# A helical minibinder against ribosome hibernation promoting factor

The starting design was a minibinder of 70 residues and four helices, modelled against ribosome hibernation promoting factor from Pseudomonadota.

Target sequence: MQILVTGKHFDVTQATHQHITEKLKRLGRYMDDSASAHVVLQLEKARCLAEGTITAKGTRLHASAETKDMYSAIDSMAIKIERQVLKHKNKISSHHRDEDALKIKEET

Starting binder: PSIDELLQEFDPDERPIARRMLERLFDYYRRHGLERFIRVLAKYLDEEYDEVYIFAYAAAADVAEELEAQ

Predicted starting complex, target first:
Amino acid sequence: MQILVTGKHFDVTQATHQHITEKLKRLGRYMDDSASAHVVLQLEKARCLAEGTITAKGTRLHASAETKDMYSAIDSMAIKIERQVLKHKNKISSHHRDEDALKIKEET
Amino acid sequence: PSIDELLQEFDPDERPIARRMLERLFDYYRRHGLERFIRVLAKYLDEEYDEVYIFAYAAAADVAEELEAQ
């Protein structure tokens, strides 16, 4: 996946670019390696906006998120895109589920 | 959207566990705030492969952000 990151009126750090790359990498399980992504980051007042557009063969996905932290905005944007992929595929698989909710409590 | 509305996107046999997941996820969001919630979900998603869990995590994140924007 080719990833282009643009910062509106600021320079995107290598650490931020790497974070975006890592979060979008998991979408490769759903998409061709020829897919491309353009992520636009914006800082406005006390808010951080991350906006992502993913273009693949026959598919275009778009999401945005705005939070108080740039990394959480990036994470939320990527999470929203993954939800769109899952809704579009209309594929929900069954697995062992009894333990899923308890994992949240152990993360601190 | 409400949990009932979100559950319509799940197959009927998946809805009981999806409801339990969503209830716990929203409780976490309420206790810890949006940014912490998103980061924890992103960590879980890094290693998650079950599409029901992935969809529940993502749906909860979407709704939490919408609630925060109100």

Binder helices 3 and 4 lay along the target helix that runs through Ser72, Ile79 and Leu86. The end of helix 3 and the following loop met Lys23, Arg26 and Arg29 on another target helix, while other binder residues reached the target's C-terminal tail. The site was rich in lysine and arginine, and the binder's Glu9, Asp46, Asp62 and Glu65 formed salt bridges to it.

All structures and outcomes here were computed, with each verdict resting on how a predicted interface scored and none on an experiment. Each variant was made from the current lead, initially the starting design, and compared with it.

## Helix 3 and the neighbouring loops

The first variant put proline in place of Leu45, glutamine in place of Glu51 and glutamate in place of Ala59. Leu45 had packed on the target's Ile79 and hydrogen-bonded through its backbone to Arg26, while the other two touched the target's Leu86 and Arg83, respectively. The variant scored far below the current lead and had no reliable pose. Proline may have distorted helix 3, although any of the three replacements could have contributed.

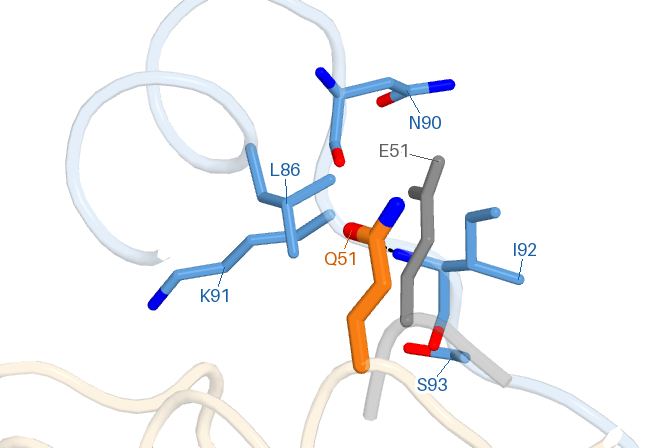
Glutamine in place of Glu51 near target Leu86, Asn90 and Ile92, with the old side chain gray, the new one orange and target residues blue. Dashes in these pictures mark polar contacts in a single prediction; the discussion ignores those that don't recur across predictions.

Next came valine in place of Ile17 and glutamate in place of Asp50, which had rested on the target's Arg97 and His95, respectively. Predicted binding was much weaker, and the binder could not be placed with confidence. Both replacements were chemically mild, and the contacts offered no explanation.

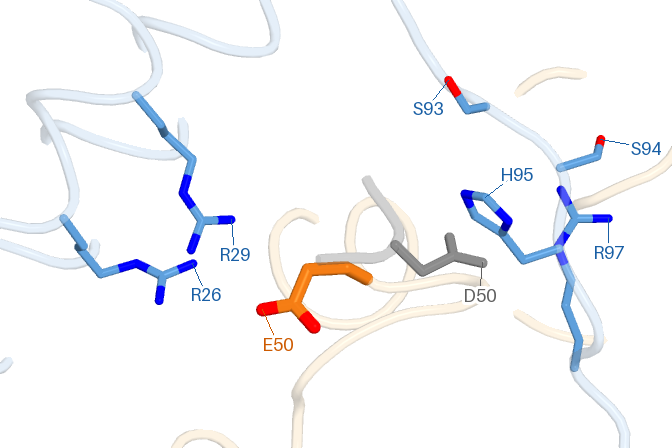
Glutamate in place of Asp50, overlaid on the earlier pose near target Arg29, His95 and Arg97.

Glutamate in place of Asp50 was tried again, with phenylalanine in place of Met21 and glutamate in place of Tyr44. Met21 had no steady target contact, but Tyr44 packed on the target's Ile104 and Glu107 and hydrogen-bonded to the backbone of Lys103. This variant underperformed badly in silico, again without a dependable pose. Trading an aromatic ring for a charge may have cost packing against the tail.

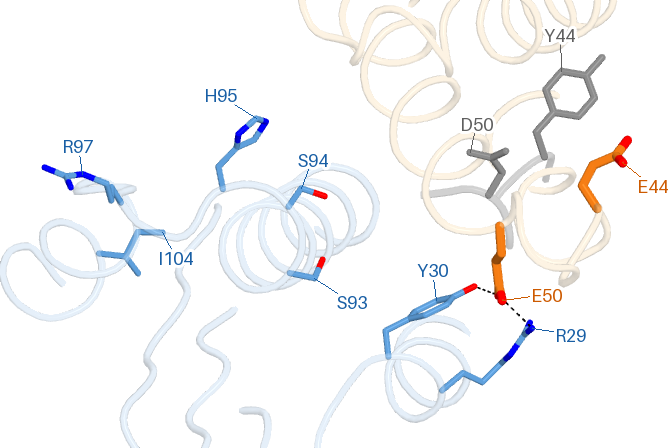
Glutamates in place of Asp50 and Tyr44, with target Arg29, His95, Arg97 and Ile104.

Phenylalanine in place of that same Tyr44 was paired with histidine in place of Phe10, which only grazed the target's Ile92. The pair was predicted to be very harmful, and no trustworthy complex emerged. Phenylalanine lacks the hydroxyl that probably bonded to the tail, but a more polar residue at binder position 10 might also have unsettled the fold.

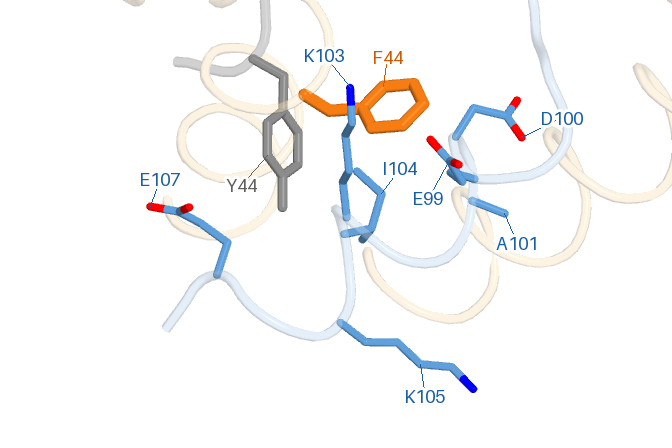
Phenylalanine in place of Tyr44, overlaid on the earlier pose near target Lys103, Ile104 and Glu107.

Helix 3 then received isoleucine in place of Leu41, valine in place of Tyr44 and tyrosine in place of Leu45. Leu41 had brushed the target's Ile79, Tyr44 had held the tail, and Leu45 had met Ile79 and Arg26. The result was far inferior by the score, with an uncertain pose. Two new beta-branched residues, which suit helices poorly, and the loss of the Tyr44 ring were plausible causes. The tyrosine at 45 could not be judged separately.

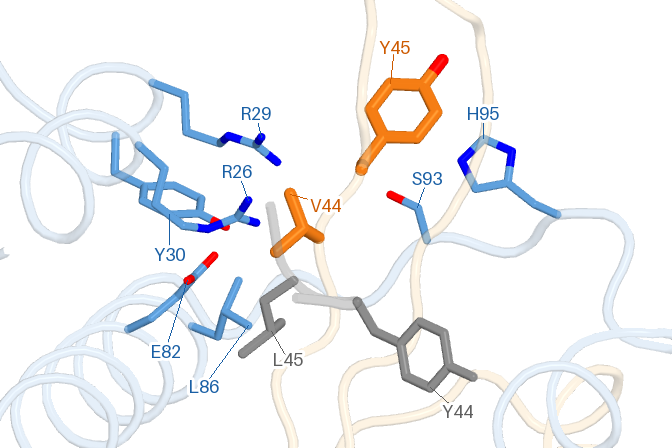
Valine in place of Tyr44 and tyrosine in place of Leu45, overlaid on the earlier pose near target Arg26, Arg29 and Glu82.

## Helix 4 against the target's Arg83 and Leu86

Aspartate in place of Glu47, which lightly touched the target's Arg26, came with methionine in place of Phe55, which packed on the target's Arg83, Leu86 and Lys87. This variant scored above the current lead and took over from it. Met55 kept all three partners, Asp47 made no steady contact, and the binder's Ala59 came off Arg83. A flexible hydrophobic chain may have fitted among those long side chains better than a rigid ring, though neither replacement was tested alone.

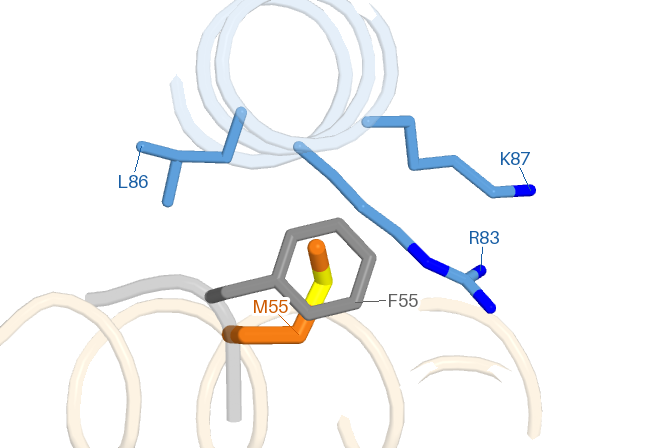
Methionine in place of Phe55, with target Arg83, Leu86 and Lys87.

The next variant had lysine in place of Val40, valine in place of Ile54 and glycine in place of Ala58. Val40 had no steady target contact, Ile54 lay on the target's Glu82 and Leu86, and Ala58 on Arg83. It outperformed the current lead in silico, and all three replacements were carried forward.

Val54 kept both partners, Gly58 skimmed the target's Ile79, Lys80 and Arg83, and Lys40 stayed clear. The binder's Leu41, Ala59 and Ala61 gained packing on Ile79, Arg83 and Lys80, respectively, while its Glu35 and Ala42 each lost a contact. Smaller side chains perhaps let helix 4 settle closer to the target.

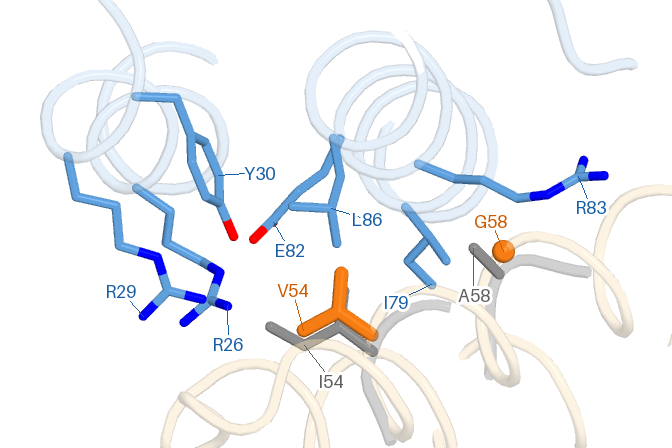
Valine in place of Ile54 and glycine in place of Ala58 near target Ile79, Glu82, Arg83 and Leu86, with the old binder overlaid on the new pose.

## The end of helix 3 beside the target's Lys23 and Arg26

Glutamate in place of Asp46 was combined with asparagine in place of Glu48. Asp46 had formed a salt bridge with the target's Lys23, and the backbone of Glu48 had bonded to Arg26 and Arg29. Predicted binding was weaker. Glu46 kept the bridge, but Asn48 lost steady contact and the pose shifted. The binder's Leu45 let go of Arg26 even as Tyr49 gained contacts there and with the target's Tyr30. Losing backbone bonds to the arginines was the likeliest cost.

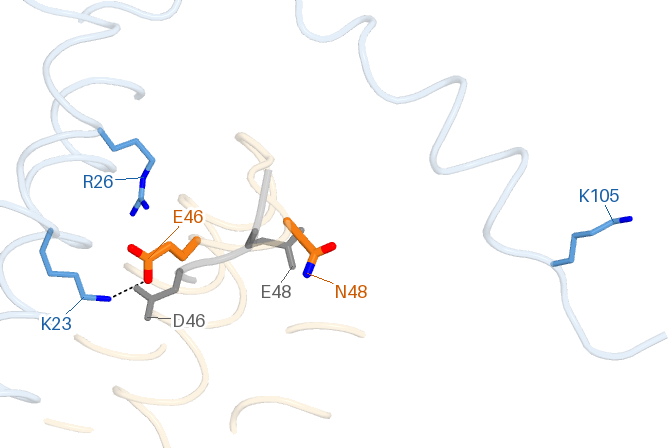
Glutamate in place of Asp46 and asparagine in place of Glu48, with target Lys23 and Arg26.

Isoleucine in place of Asp46, the partner of the target's Lys23, was then joined by methionine in place of Leu34, which just reached the target's Glu66 and Thr67. The variant scored far below the current lead and yielded no convincing pose. A branched hydrophobic residue may have suited this charged helix end poorly, but the methionine could not be cleared.

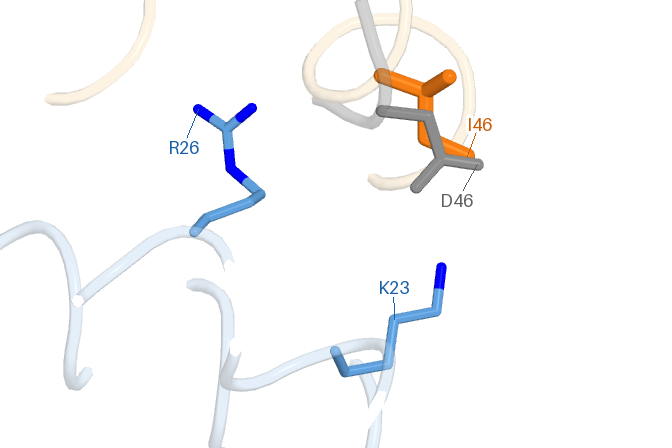
Isoleucine in place of Asp46, overlaid on the earlier pose near target Lys23 and Arg26.

Another variant carried glutamate in place of Pro12, tyrosine in place of Leu45 and glutamate in place of Asp46. Pro12 had no steady target contact, Leu45 packed on the target's Arg26 and Ile79, and Asp46 paired with Lys23. It was superior by the score and became the current lead.

Tyr45 kept the leucine's contacts, including the backbone bond to Arg26. It added packing on the target's Glu82 and hydrogen bonds to that residue and to the backbone of Ala78. Glu46 gave up the Lys23 bridge, and Glu12 stayed off the interface. As the pose shifted, the binder's Glu14 bridged to the target's Arg97 and Tyr49 packed on Arg26, while Glu35, Ile38 and Leu41 each shed a contact. Tyrosine seemed the main contributor, with a ring for the hydrophobic patch and a hydroxyl for its polar edge, although it was not isolated.

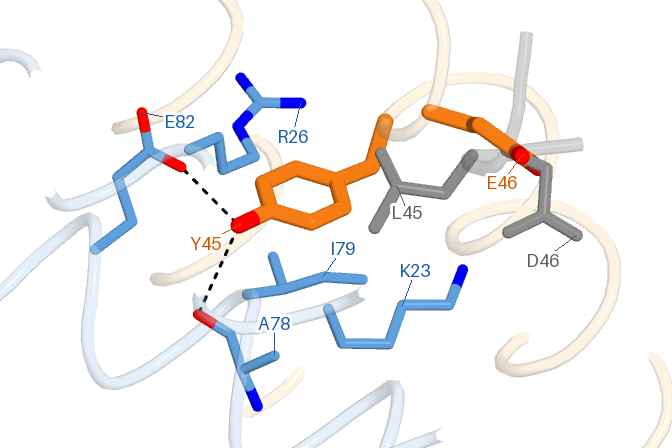
Tyrosine in place of Leu45 and glutamate in place of Asp46, with target Lys23, Arg26, Ala78, Ile79 and Glu82.

## Helix 2 and the patch around the target's Ile79

Tryptophan in place of Asp13, glutamine in place of Glu14 and tyrosine in place of Gly58 followed. Asp13 had no steady target contact, Glu14 bridged to the target's Arg97, and Gly58 lay lightly against Ile79, Lys80 and Arg83. The set was predicted to be very harmful and left the pose unresolved. Tyrosine probably crowded the gap between the helices, and glutamine removed the charge needed for the bridge.

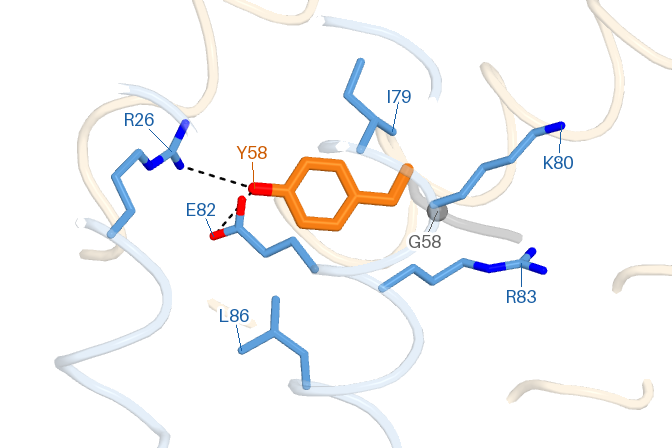
Tyrosine in place of Gly58, with target Ile79, Lys80, Glu82 and Arg83.

Isoleucine in place of Arg20, which had no steady target contact, accompanied valine in place of Tyr45, which spanned the target's Arg26, Ala78, Ile79 and Glu82. The variant underperformed in silico. Ile20 stayed away from the target, and Val45 retained Arg26 and Ile79 but lost Ala78 and Glu82. The binder's Asp50 and Val52 also released the target's Arg97. Valine was presumably too short and nonpolar to do the tyrosine's work.

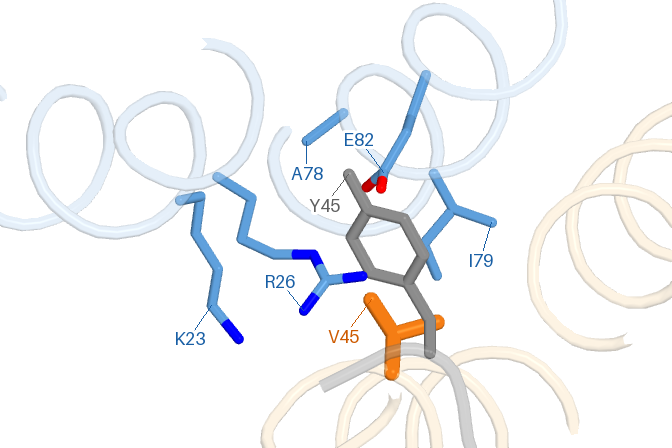
Valine in place of Tyr45, with target Arg26, Ala78, Ile79 and Glu82.

## The end of helix 4 and the target's strand

Histidine in place of Tyr45, on the same patch, came with phenylalanine in place of Ala61 and aspartate in place of Glu65. Ala61 had packed on the target's Lys80. Glu65 had bridged to that lysine, packed on the target's Ala65, and hydrogen-bonded to Ser76 and the backbone of Glu66. Predicted binding was much weaker.

His45 still bonded to the target's Glu82 but missed Ala78, and Asp65 kept only its salt bridge. Phe61 spread over the target's Ser76, Ile79 and Lys80. Its extra contacts apparently did not compensate for two shortened polar side chains, and its bulk may itself have been a burden.

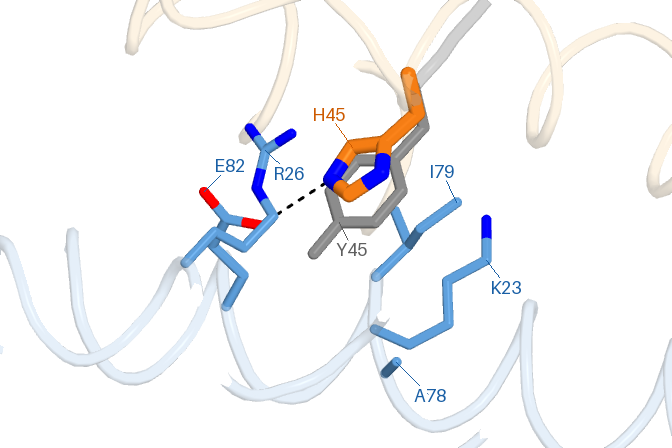
Histidine in place of Tyr45, with target Arg26, Ala78, Ile79 and Glu82.

Aspartate in place of Glu65 returned with tyrosine in place of Leu25, which by now had no steady target contact. This variant was inferior by the score. Tyr25 made no steady contact either, and Asp65 again held only the target's Lys80, while the binder's Glu14 lost its bridge to Arg97. The repeated pattern suggested that glutamate's extra methylene was needed to reach the target's strand and Ser76.

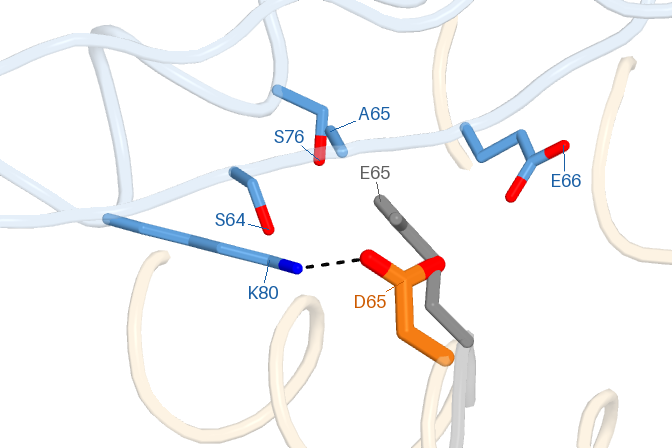
Aspartate in place of Glu65, with target Ala65, Glu66, Ser76 and Lys80.

Glutamine in place of Glu65 was combined with methionine in place of Ile38 and proline in place of Tyr44. Ile38 had packed on the target's Ser72 and Ser76, and Tyr44 now packed on Lys105 and bonded to its backbone. The variant scored far below the current lead, with no credible pose. Glutamine had the length but not the charge for the target's Lys80, and proline may have broken helix 3.

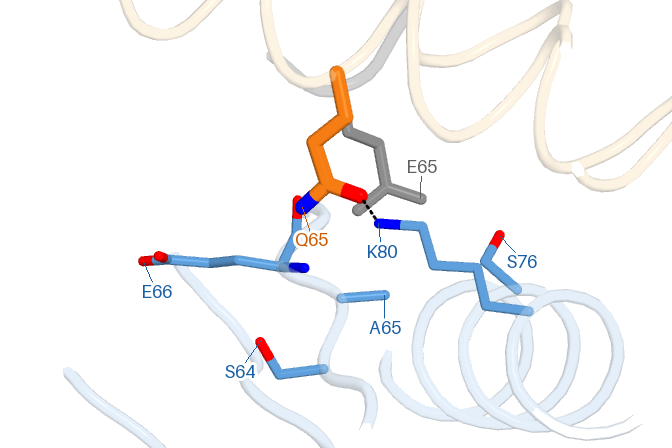
Glutamine in place of Glu65, with target Ala65, Glu66, Ser76 and Lys80.

## The target's tail and the edges of the site

Valine in place of Ile17, which now grazed the target's Asp100 and Ala101, was paired with phenylalanine in place of Tyr53, which packed on Lys103. The pair was predicted to be harmless, scoring about level with the current lead, and was not kept. Val17 packed on the target's Ile104, and Phe53 on Lys103, Ile104 and Lys105. The hydroxyl at 53 seemed dispensable, and added packing on a probably mobile tail brought no evident benefit.

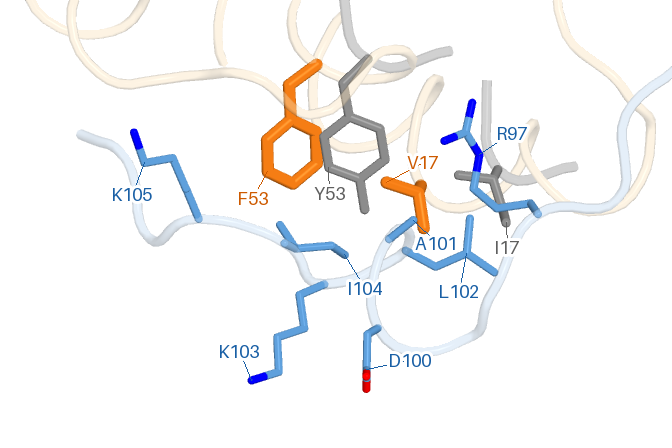
Phenylalanine in place of Tyr53 and valine in place of Ile17, with target Lys103, Ile104 and Lys105.

A further variant had aspartate in place of Glu9, leucine in place of Ala61 and arginine in place of Glu65. Glu9 had bridged to the target's Arg83 and Lys87, and the other two had met Lys80. It underperformed severely in silico and could not be positioned reliably. Arginine beside that lysine would probably be repelled, while the shorter acid and bulkier leucine may have added to the damage.

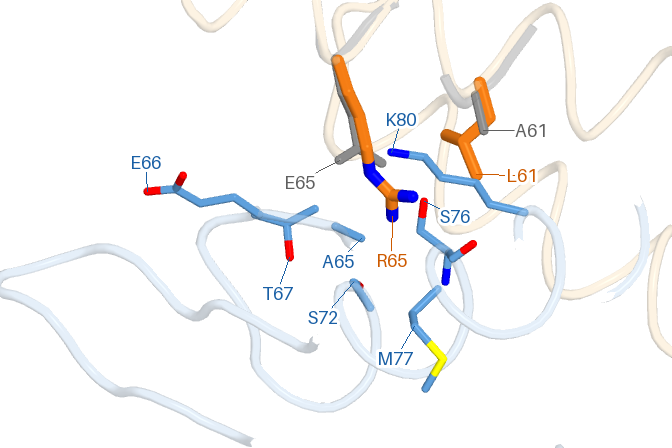
Arginine in place of Glu65 and leucine in place of Ala61, overlaid on the earlier pose near target Glu66, Ser76 and Lys80.

Methionine in place of Glu35 came with glutamines in place of Tyr45 and Glu51. Glu35 had bonded to the backbone of the target's Lys68, Tyr45 had covered the Ile79 patch, and Glu51 had packed on Leu86. Predicted binding was weaker. Met35 lost its hydrogen bond and lay on the target's Asp69 and Ser72, while Gln51 kept Leu86. Gln45 bonded to the target's Glu82 but no longer packed on it or reached Ala78, suggesting that polarity alone could not stand in for tyrosine.

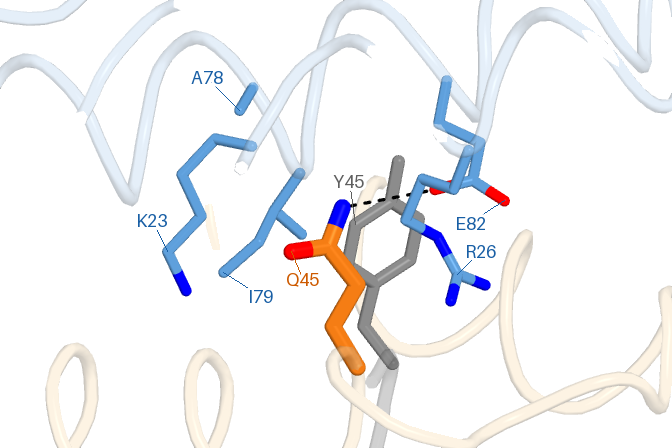
Glutamine in place of Tyr45, with target Arg26, Ala78, Ile79 and Glu82.

Lysine in place of Glu9 was tried with glutamine in place of Glu46 and aspartate in place of Glu51. Glu9 had paired with the target's Arg83 and Lys87, Glu46 had skimmed Arg26, and Glu51 had rested on Leu86. The variant was far inferior by the score, and its pose was indeterminate. Reversing a charge beside two basic target residues was the most plausible cause, though not separable from the other replacements.

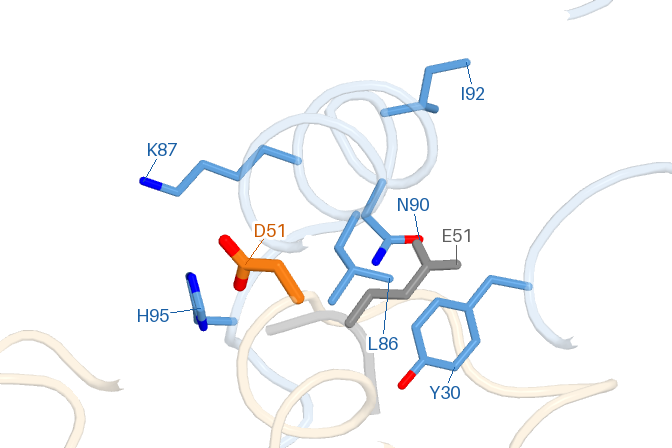
Aspartate in place of Glu51, with target Leu86, Lys87 and Asn90.

## What the target wants from a binder

The best design overall was the lead that introduced Tyr45, and it also carried Glu12, Lys40, Glu46, Asp47, Val54, Met55 and Gly58. It scored far above the starting design, and its interface was predicted with confidence.

Final binder: PSIDELLQEFDEDERPIARRMLERLFDYYRRHGLERFIRKLAKYYEDEYDEVYVMAYGAAADVAEELEAQ

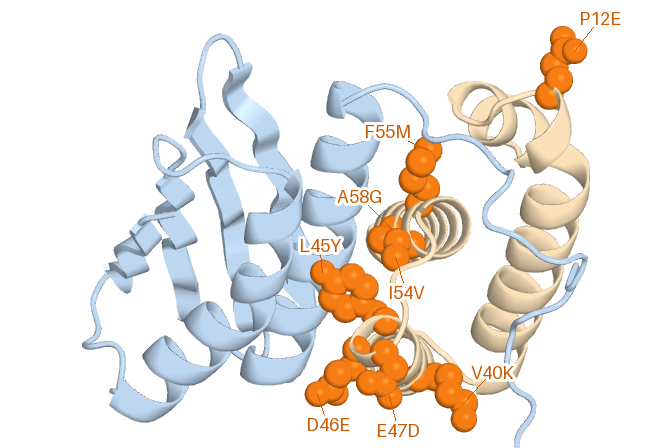
The whole final complex, with the target pale blue, the binder pale orange and side chains that differ from the start as orange spheres.

The predictions favored acidic side chains facing the target's basic surface. The binder's Glu9 met Arg83 and Lys87, Asp62 met Lys80 and Arg83, and Glu14 and Asp50 met Arg97. Binder position 65 appeared to need both the charge and the length of glutamate to join the target's Lys80, Ser76 and strand backbone. The bridge to the target's Lys23 was dispensable.

At the centre, the models preferred tyrosine at binder position 45, packing on the target's Arg26 and Ile79 while bonding to Ala78 and Glu82. Along helix 4 they favored compact or flexible nonpolar residues, with Val54 and Met55 on the target's Leu86, glycine at 58 and alanine at 61. They also favored keeping the binder's Tyr44 against the tail and its backbone bonds to the target's Arg26.

The predictions argued against proline in helix 3, bulk at binder positions 58 and 61, positive charge at 9 and 65, and shorter substitutes for Tyr45 or Glu65. Because replacements always came in groups, these preferences remained inferences, best supported where several variants showed the same loss of contacts.